# Antibody Fv variants against a Nocardia PemK/MazF toxin

The target is a PemK/MazF family toxin from a type II toxin-antitoxin system of Nocardia. All structures are models, and computation rather than measurement decides whether a substitution strengthens, weakens or maintains binding.

Target sequence: MNHGDVYTFDRERPSRENDERTPYRVVITPGYLLPDSENWVMVAPIERFDPDRLVAVPLAEADPVQGWIRTDRITTAYRPWLSGPVGRLTDTTIAIFDDRLKAAQGID

Starting design: VH: QVQLVQSGAEVKKPGSSVKVSCKASGGTFDLYLIHWVRQAPGQGLEYLGYILPDPDLTNYNEKFKGRVTITADKSTSTAYMELSSLRSEDTAVYYCARFDDLGGGINEDYWGQGTMVTVSS VL: DVVMTQSPLSLPVTLGQPASISCRSSQSLLPNYLNKLLYWFQQRPGQSPRRLIYKASTRDSGVPDRFSGSGSGTDFTLKISRVEAEDVGVYYCMQLLQGRLTFGQGTKLEIK

This is the structural model for those sequences.
């Protein structure tokens, strides 16, 4: 498990009409901070609708899934509730993701 | 809505144990950390530990290692904190709480009403 | 162990004036994106604590916009733009980091 990997979160709440949620999560935490004993990982959700926000990252066709990464909705997930990986973001998408994470956090 | 209701006040002798209950109602129990926090009279907040009821994952403040046990009963939506080998400095109000969104759950802040535990000879 | 240090510990403020509370984490070696699990709690006299700010800068629902959180790295700030009488109480910062949770000592806010 490493930064830029895409996993499926299997504790999603019941679906609702016009639900922007997907089960997909992008791993934020770099692998060197995730020893086997660590149960918690920071993730960003992938949503199915364009949120029309500057900090959202559109996924490209070459990425493992489609949608928009919400860098403004990062959270910590319990690692055993993540299944996968489904795949890894392309290097191009990771570069955009990193820039938007910095913008969302107000970090230089 | 979600409520955390704790068991009533207790008076204990040094060397005994106390078990405080925290019943969640009006919401999902299994998917959220239940935290335990205490506050001695006139003092700040002190963290004891948490439980994730599914799969009974616990984590304890090292200061209380070997004296604190946190459990959960999913069938009654109740968490428990047991503190053993009680001392006078364990006199405090004990709180249970949910205040994080770990695992992508609902990001809501709920606190129990507190349980006064008095340890006196 | 993570140590959360608050300053000041006592904060007398004139009604309607701004207030600022500082919180410093001893955990200085972590990447900035892990510093987002910082919480601010308010405890009014005789009440249970309540969360005001989570993820360093996000206000809870129902928290007035005169409260704001900011900071990065190991240094975080809670600001109240205009103190009201209902703001009297003790304010705590807390960080959740890799199975470690520690409260700051608290800052007692009083109207002078």
């Amino acid at each position: 498990m490493n930064h830029g990997d895409v996993y499926t979160f299997d504790r999603e709440r019941p679906s609702r009409e016009n639900d922007e949620r997907t089960p997909y999560r992008v791993v934020i935490t770099p692998g060197y901070l995730l020893p086997d004993s660590e149960n918690w990982v920071m993730v960003a959700p992938i949503e199915r609708f364009d949120p029309d926000r500057l900090v959202a990252v559109p996924l490209a066709e070459a990425d493992p899934v489609q949608g928009w990464i919400r860098t403004d909705r990062i959270t910590t997930a319990y690692r055993p509730w993540l299944s996968g990986p489904v795949g890894r973001l392309t290097d191009t998408t990771i570069a955009i993701f990193d820039d938007r994470l910095k913008a969302a956090q107000g970090i230089d | 809505q979600v409520q955390l209701v704790q068991s009533g006040a207790e008076v204990k002798k040094p060397g005994s144990s106390v078990k405080v209950s925290c019943k969640a109602s009006g919401g999902t129990f299994d998917l959220y950390l239940i935290h335990w926090v205490r506050q001695a009279p006139g003092q700040g907040l002190e963290y004891l530990g948490y439980i994730l009821p599914d799969p009974d994952l616990t984590n304890y403040n090292e200061k209380f290692k070997g004296r604190v046990t946190i459990t959960a009963d999913k069938s009654t939506s109740t968490a428990y904190m047991e503190l053993s080998s009680l001392r006078s400095e364990d006199t405090a109000v004990y709180y249970c709480a949910r205040f994080d969104d770990l695992g992508g759950g609902i990001n809501e802040d709920y606190w129990g009403q507190g349980t006064m535990v008095t340890v006196s000879s | 162990d993570v140590v959360m240090t608050q300053s000041p510990l006592s904060l007398p403020v004139t009604l309607g004036q701004p207030a600022s509370i500082s919180c410093r984490s001893s955990q200085s070696l972590l990447p900035n994106y892990l510093n987002k699990l910082l919480y601010w709690f308010q405890q009014r006299p005789g009440q249970s604590p309540r969360r005001l700010i989570y993820k360093a800068s996000t206000r809870d629902s129902g928290v007035p916009d005169r409260f704001s959180g900011s900071g990065s790295g190991t240094d975080f700030t809670l600001k109240i733009s205009r103190v009201e009488a209902e703001d009297v109480g003790v304010y705590y910062c807390m960080q959740l980091l890799q199975g470690r949770l520690t409260f700051g000592q608290g800052t007692k806010l009083e109207i002078k």

Antibody residues are marked HC (heavy chain) or LC (light chain), and unmarked residues belong to the target. Numbering runs sequentially along each chain.

In the starting design, HC L33, HC Y50, HC L57 and HC L102 gather around W40. HC L52 lies against Y78 and W81, while HC D101 and the HC G103 backbone hydrogen-bond to T75 and T76, respectively. The light chain meets E38, I74 and Q105. Each design is built on and compared with the best so far, called the parent sequence.

## Design 1

HC E108F with LC K36F leaves predicted binding about the same. HC position 108 makes no lasting contact with either side chain. The LC F36 ring keeps lysine's neighbours, I74 and Q105, and adds M42 without evident benefit. Neither substitution is kept.

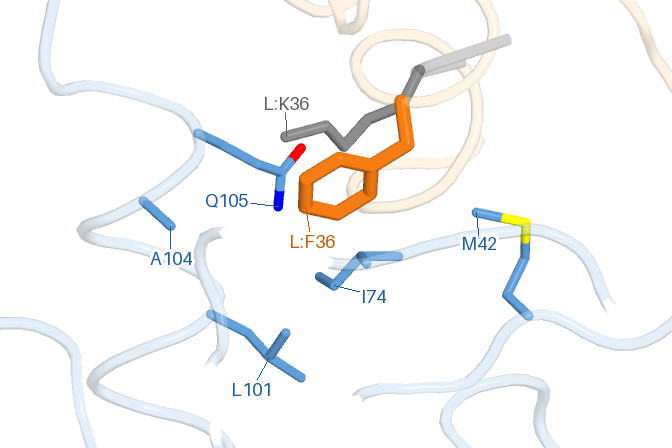
LC K36F near M42, I74 and Q105, with the old side chain gray, the new one orange and target residues blue. Here and below, any dashes link polar atoms that lie close in one sampled model; a bond that most other predictions lack is treated as absent in the text.

## Design 2

HC L31D with LC P31Y/N32F/L37F is predicted to bind much like the parent sequence, which stays. HC D31 forms a salt bridge with R11, LC Y31 meets target L33, and LC F37 reaches M42, T75 and T76, while LC F32 remains peripheral. However, the pose shifts and HC D101 loses its hydrogen bond to T75, possibly offsetting these additions.

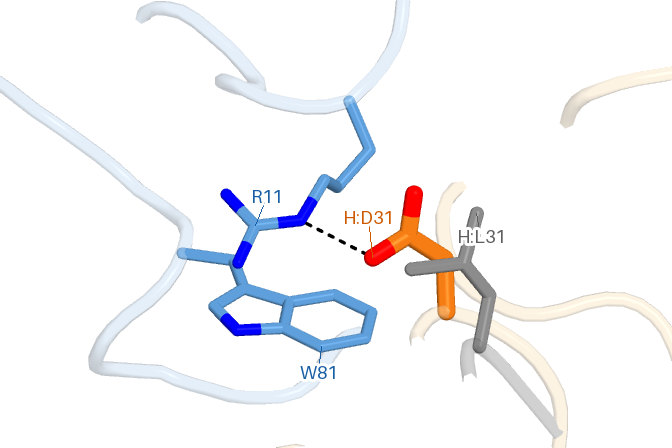
HC L31D beside R11 and W81.

## Design 3

With HC G105Y and LC N32Y, the Fv is predicted to bind far more tightly. Where glycine had no stable contact, HC Y105 in CDR-H3 rests against R21, P45 and R73 and hydrogen-bonds to E47. Tyrosine plausibly suits this patch by offering both a broad ring and a hydroxyl. LC Y32 settles on target L33, whereas asparagine only grazed Q105 and I107. Both substitutions enter the parent sequence, their separate contributions unresolved.

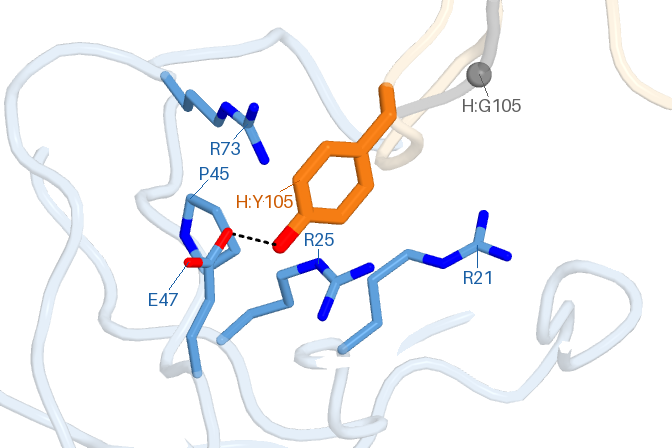
HC G105Y among R21, P45, E47 and R73, with the old binder overlaid on the new pose.

## Design 4

HC D30M/L102Q is predicted to bind far more weakly and is dropped. No reliable pose emerges, so only the old contacts offer clues. HC D30 merely brushes W81, but HC L102 sits against both W40 and W81, where a polar amide may replace leucine poorly.

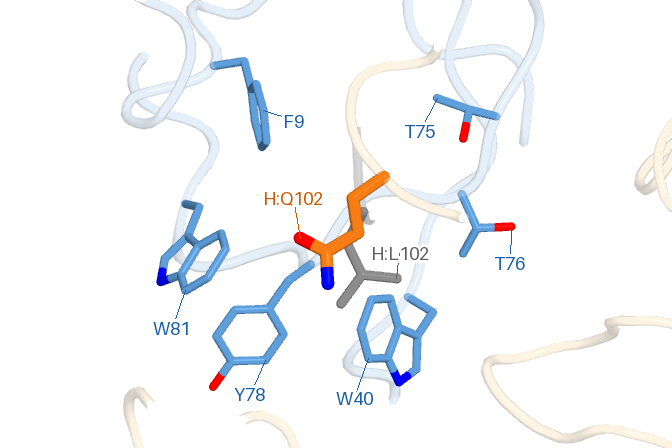
HC L102Q near W40, T76, Y78 and W81.

## Design 5

Combining HC L33Y with LC L30N sharply weakens predicted binding, so the parent sequence stands. The variant cannot be placed with confidence. In the parent, HC L33 contacts W40 and LC L30 only skims Q105. Tyrosine might crowd the tryptophan, though the pair leaves the cause open.

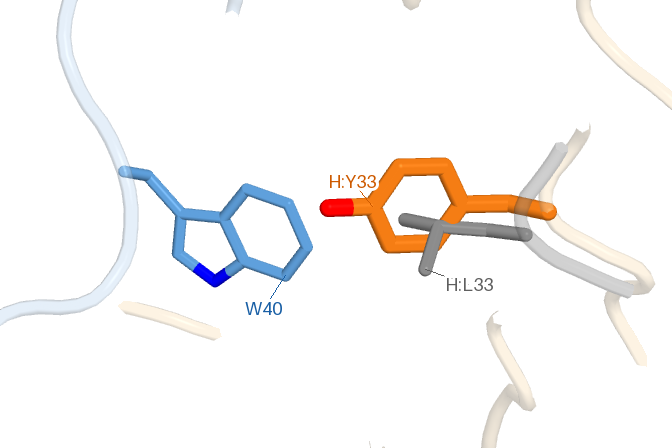
HC L33Y beside W40, with the variant overlaid on the parent's pose.

## Design 6

HC Y50L/L102I with LC Y33N/S57D is also predicted to bind far more weakly and is discarded. Its pose is uncertain, but all four substitutions alter interface residues. In the parent sequence, HC Y50 hydrogen-bonds to W40, HC L102 touches W40 and W81, LC Y33 covers I28 and L101, and LC S57 bonds to the D108 backbone. Removing two aromatic rings may sacrifice much of this packing.

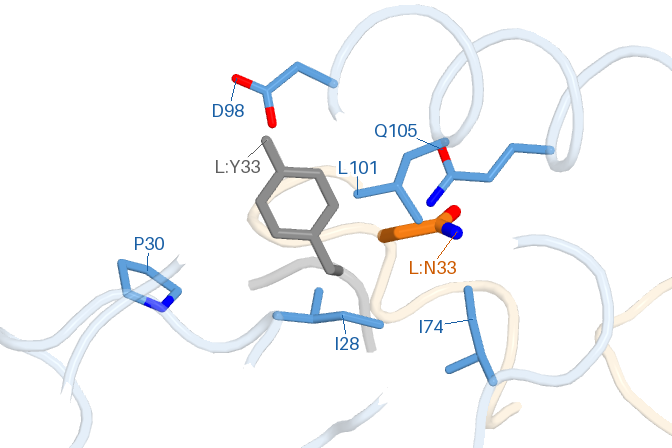
LC Y33N near I28, D98 and L101, with the variant overlaid on the parent's pose.

## Design 7

Weaker binding is predicted for HC D30F/L52D/P55S with LC K36R, and none is retained. HC D52 hydrogen-bonds to Y78 and W81, and LC R36 to Q105. Meanwhile, HC S55 largely loses proline's contact with Y78, and HC F30 scarcely reaches R11. The new bonds may not repay lost packing and the cost of putting a charge against aromatic rings.

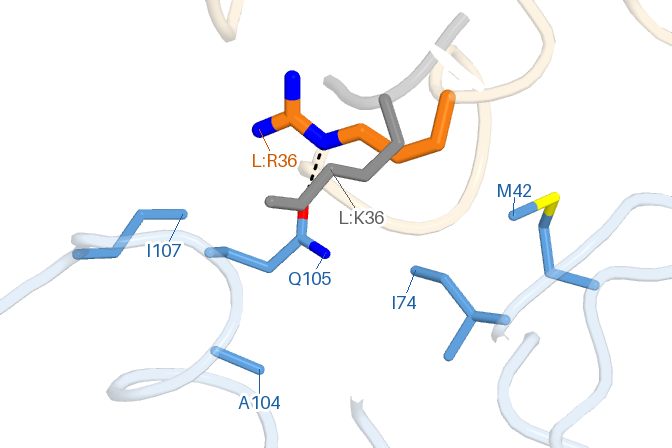
LC K36R near M42, I74 and Q105.

## Design 8

HC L31Y/Y105L/I106E with LC G99E is predicted to bind more weakly, leaving the parent sequence unchanged. HC L105 touches F9 but gives up tyrosine's contacts with R21, P45, E47 and R73. That loss seems the likeliest cause, since HC Y31 keeps leucine's partners, R11 and W81, and neither glutamate engages the target appreciably.

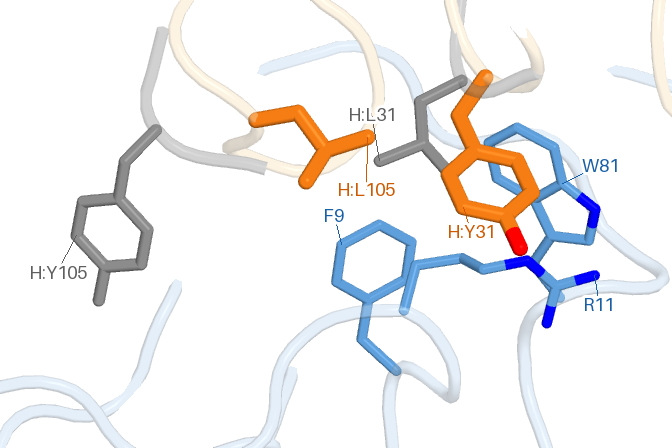
HC L31Y/Y105L with F9, R11 and W81, the old binder overlaid on the new pose.

## Design 9

Predicted binding falls steeply with HC L57T and LC Y33L, and both are set aside. HC T57 trades leucine's contact across N39, W40 and Y78 for a hydrogen bond to Y78. LC L33 meets M42 in place of tyrosine's I28 and L101. Both smaller side chains probably cover their original hydrophobic patches less well.

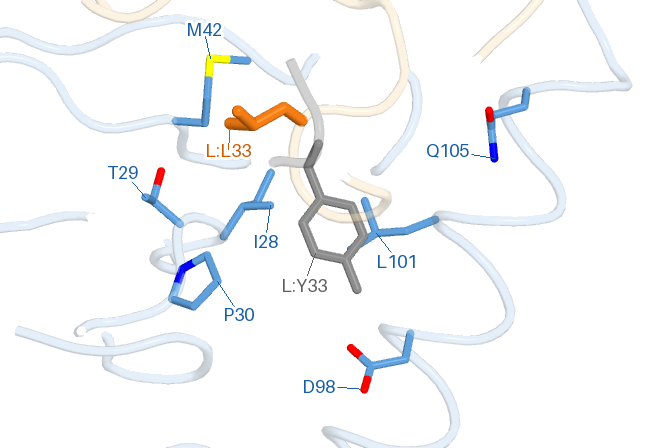
LC Y33L among I28, M42 and L101.

## Design 10

HC L52V with LC L37V is predicted to bind far more weakly and is not carried forward. The parent's leucines reach Y78 and W81 from the HC and M42 from the LC. Shorter, beta-branched valines may fall short of these surfaces, although there is no dependable pose to confirm it.

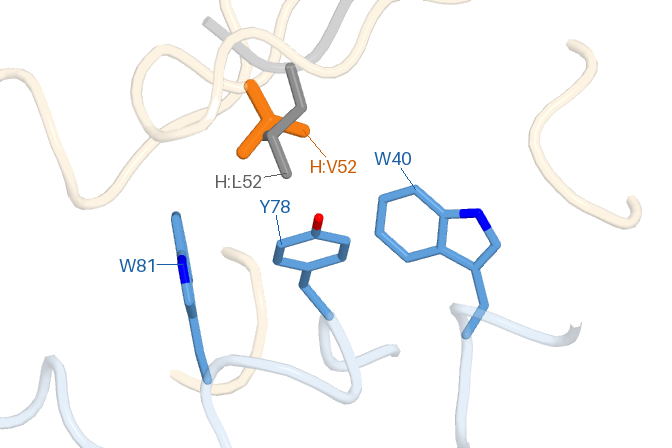
HC L52V near W40, Y78 and W81.

## Design 11

HC L31D/N107D with LC P31Y/L37F is predicted to bind more tightly and becomes the parent sequence. HC D31 gives up W81 but forms a salt bridge with R11. LC Y31 reaches T29 and M42, which proline did not, while LC F37 stays on M42 and HC D107 makes no stable contact. HC D101 and the HC G103 backbone gain hydrogen bonds to T75. Three of these substitutions also appear in the neutral design 2, so their value may depend on the surrounding sequence.

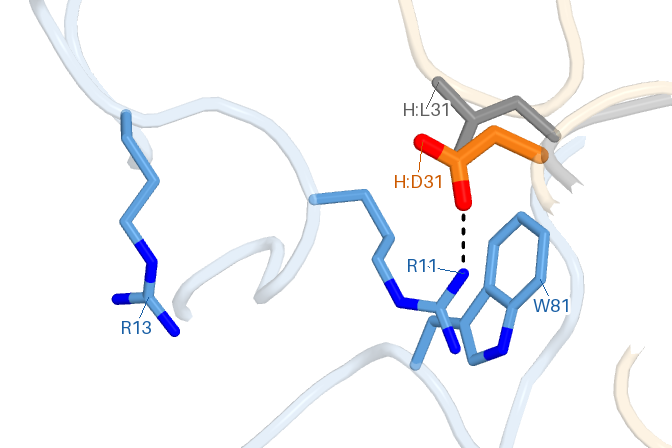
HC L31D beside R11, R13 and W81.

## Design 12

Much weaker binding is predicted for HC L33W with LC K55N, so neither stays. HC W33 still contacts W40, but LC N55 loses lysine's hydrogen bond to the I74 backbone, perhaps for lack of reach. The HC G103 backbone also lets go of T75. As in design 5, a bulky ring at HC position 33 may contribute.

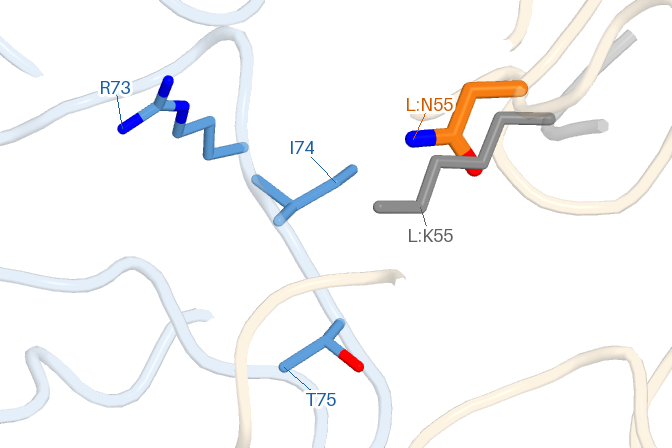
LC K55N near R73, I74 and T75.

## Design 13

With HC D30L/D101S and LC Y31L/K36Y, the Fv is predicted to bind more tightly, and all four join the parent sequence. LC Y36 keeps M42 and I74, extends over T75 and T76, and hydrogen-bonds to the T76 backbone, which the phenylalanine side chain of design 1 cannot do. HC S101 preserves the T75 bond, LC L31 exchanges T29 and M42 for target L33, and HC L30 stays marginal. The tyrosine is a plausible contributor, but is not tested alone.

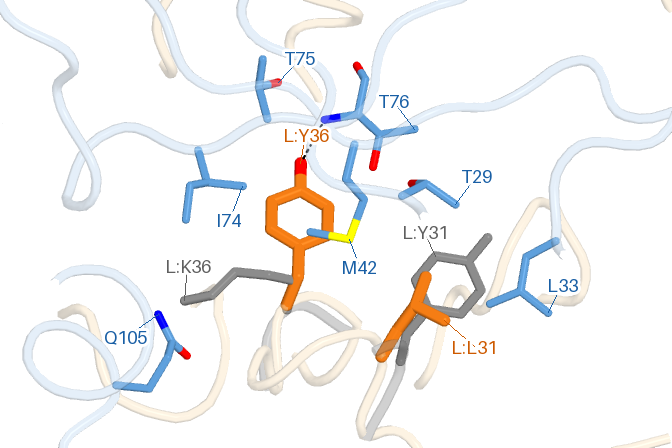
LC Y31L/K36Y with target T29, L33, M42, I74, T75 and T76.

## Design 14

HC D54Y/L102Y is predicted to bind far more weakly and is rejected. HC Y54 forfeits aspartate's salt bridge to R11 and hardly engages the target. HC Y102 keeps W40 but trades W81 for T76, and HC S101 loses its bond to T75. Both the missing charge and the added bulk could be responsible.

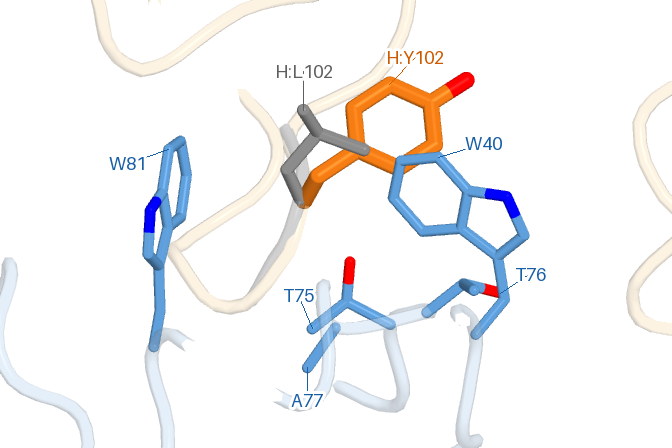
HC L102Y among W40, T75, T76 and W81.

## The best design and what the target favors

Design 13 ranks highest and is predicted to bind far more tightly than the start. It carries HC D30L/L31D/D101S/G105Y/N107D and LC P31L/N32Y/K36Y/L37F.

Final sequence: VH: QVQLVQSGAEVKKPGSSVKVSCKASGGTFLDYLIHWVRQAPGQGLEYLGYILPDPDLTNYNEKFKGRVTITADKSTSTAYMELSSLRSEDTAVYYCARFDSLGGYIDEDYWGQGTMVTVSS VL: DVVMTQSPLSLPVTLGQPASISCRSSQSLLLYYLNYFLYWFQQRPGQSPRRLIYKASTRDSGVPDRFSGSGSGTDFTLKISRVEAEDVGVYYCMQLLQGRLTFGQGTKLEIK

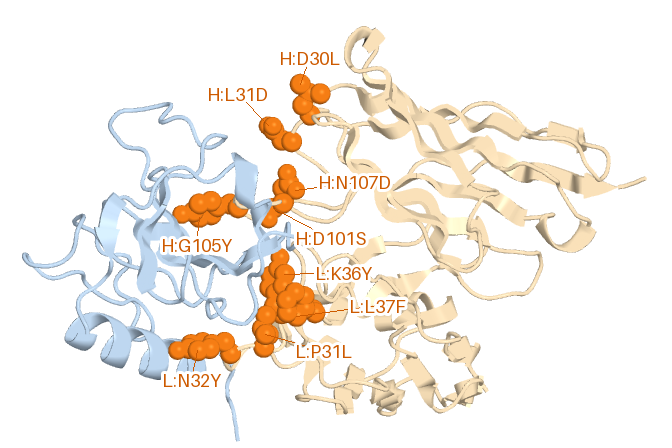
The final complex, with the target pale blue, the binder pale orange and side chains that differ from the start as orange spheres.

The predictions favor a hydrophobic cover over W40, Y78 and W81, built from leucines at HC 33, 52, 57 and 102 with HC Y50 and HC P55. Around it, they favor aspartates at HC 31 and 54 facing R11, tyrosine at HC 105 reaching E47, and hydrogen bonds to the T75–T76 strand from HC S101, HC G103 and LC Y36. Aromatic residues at LC 32, 33 and 37 engage M42 and the D98–K102 region, while LC K55 reaches the target backbone.

Because substitutions come in groups, the warnings are tentative. The predictions argue against shortening, enlarging or making polar the core leucines, replacing the interface tyrosines at HC 50, HC 105 and LC 33, and removing HC D54 or LC K55.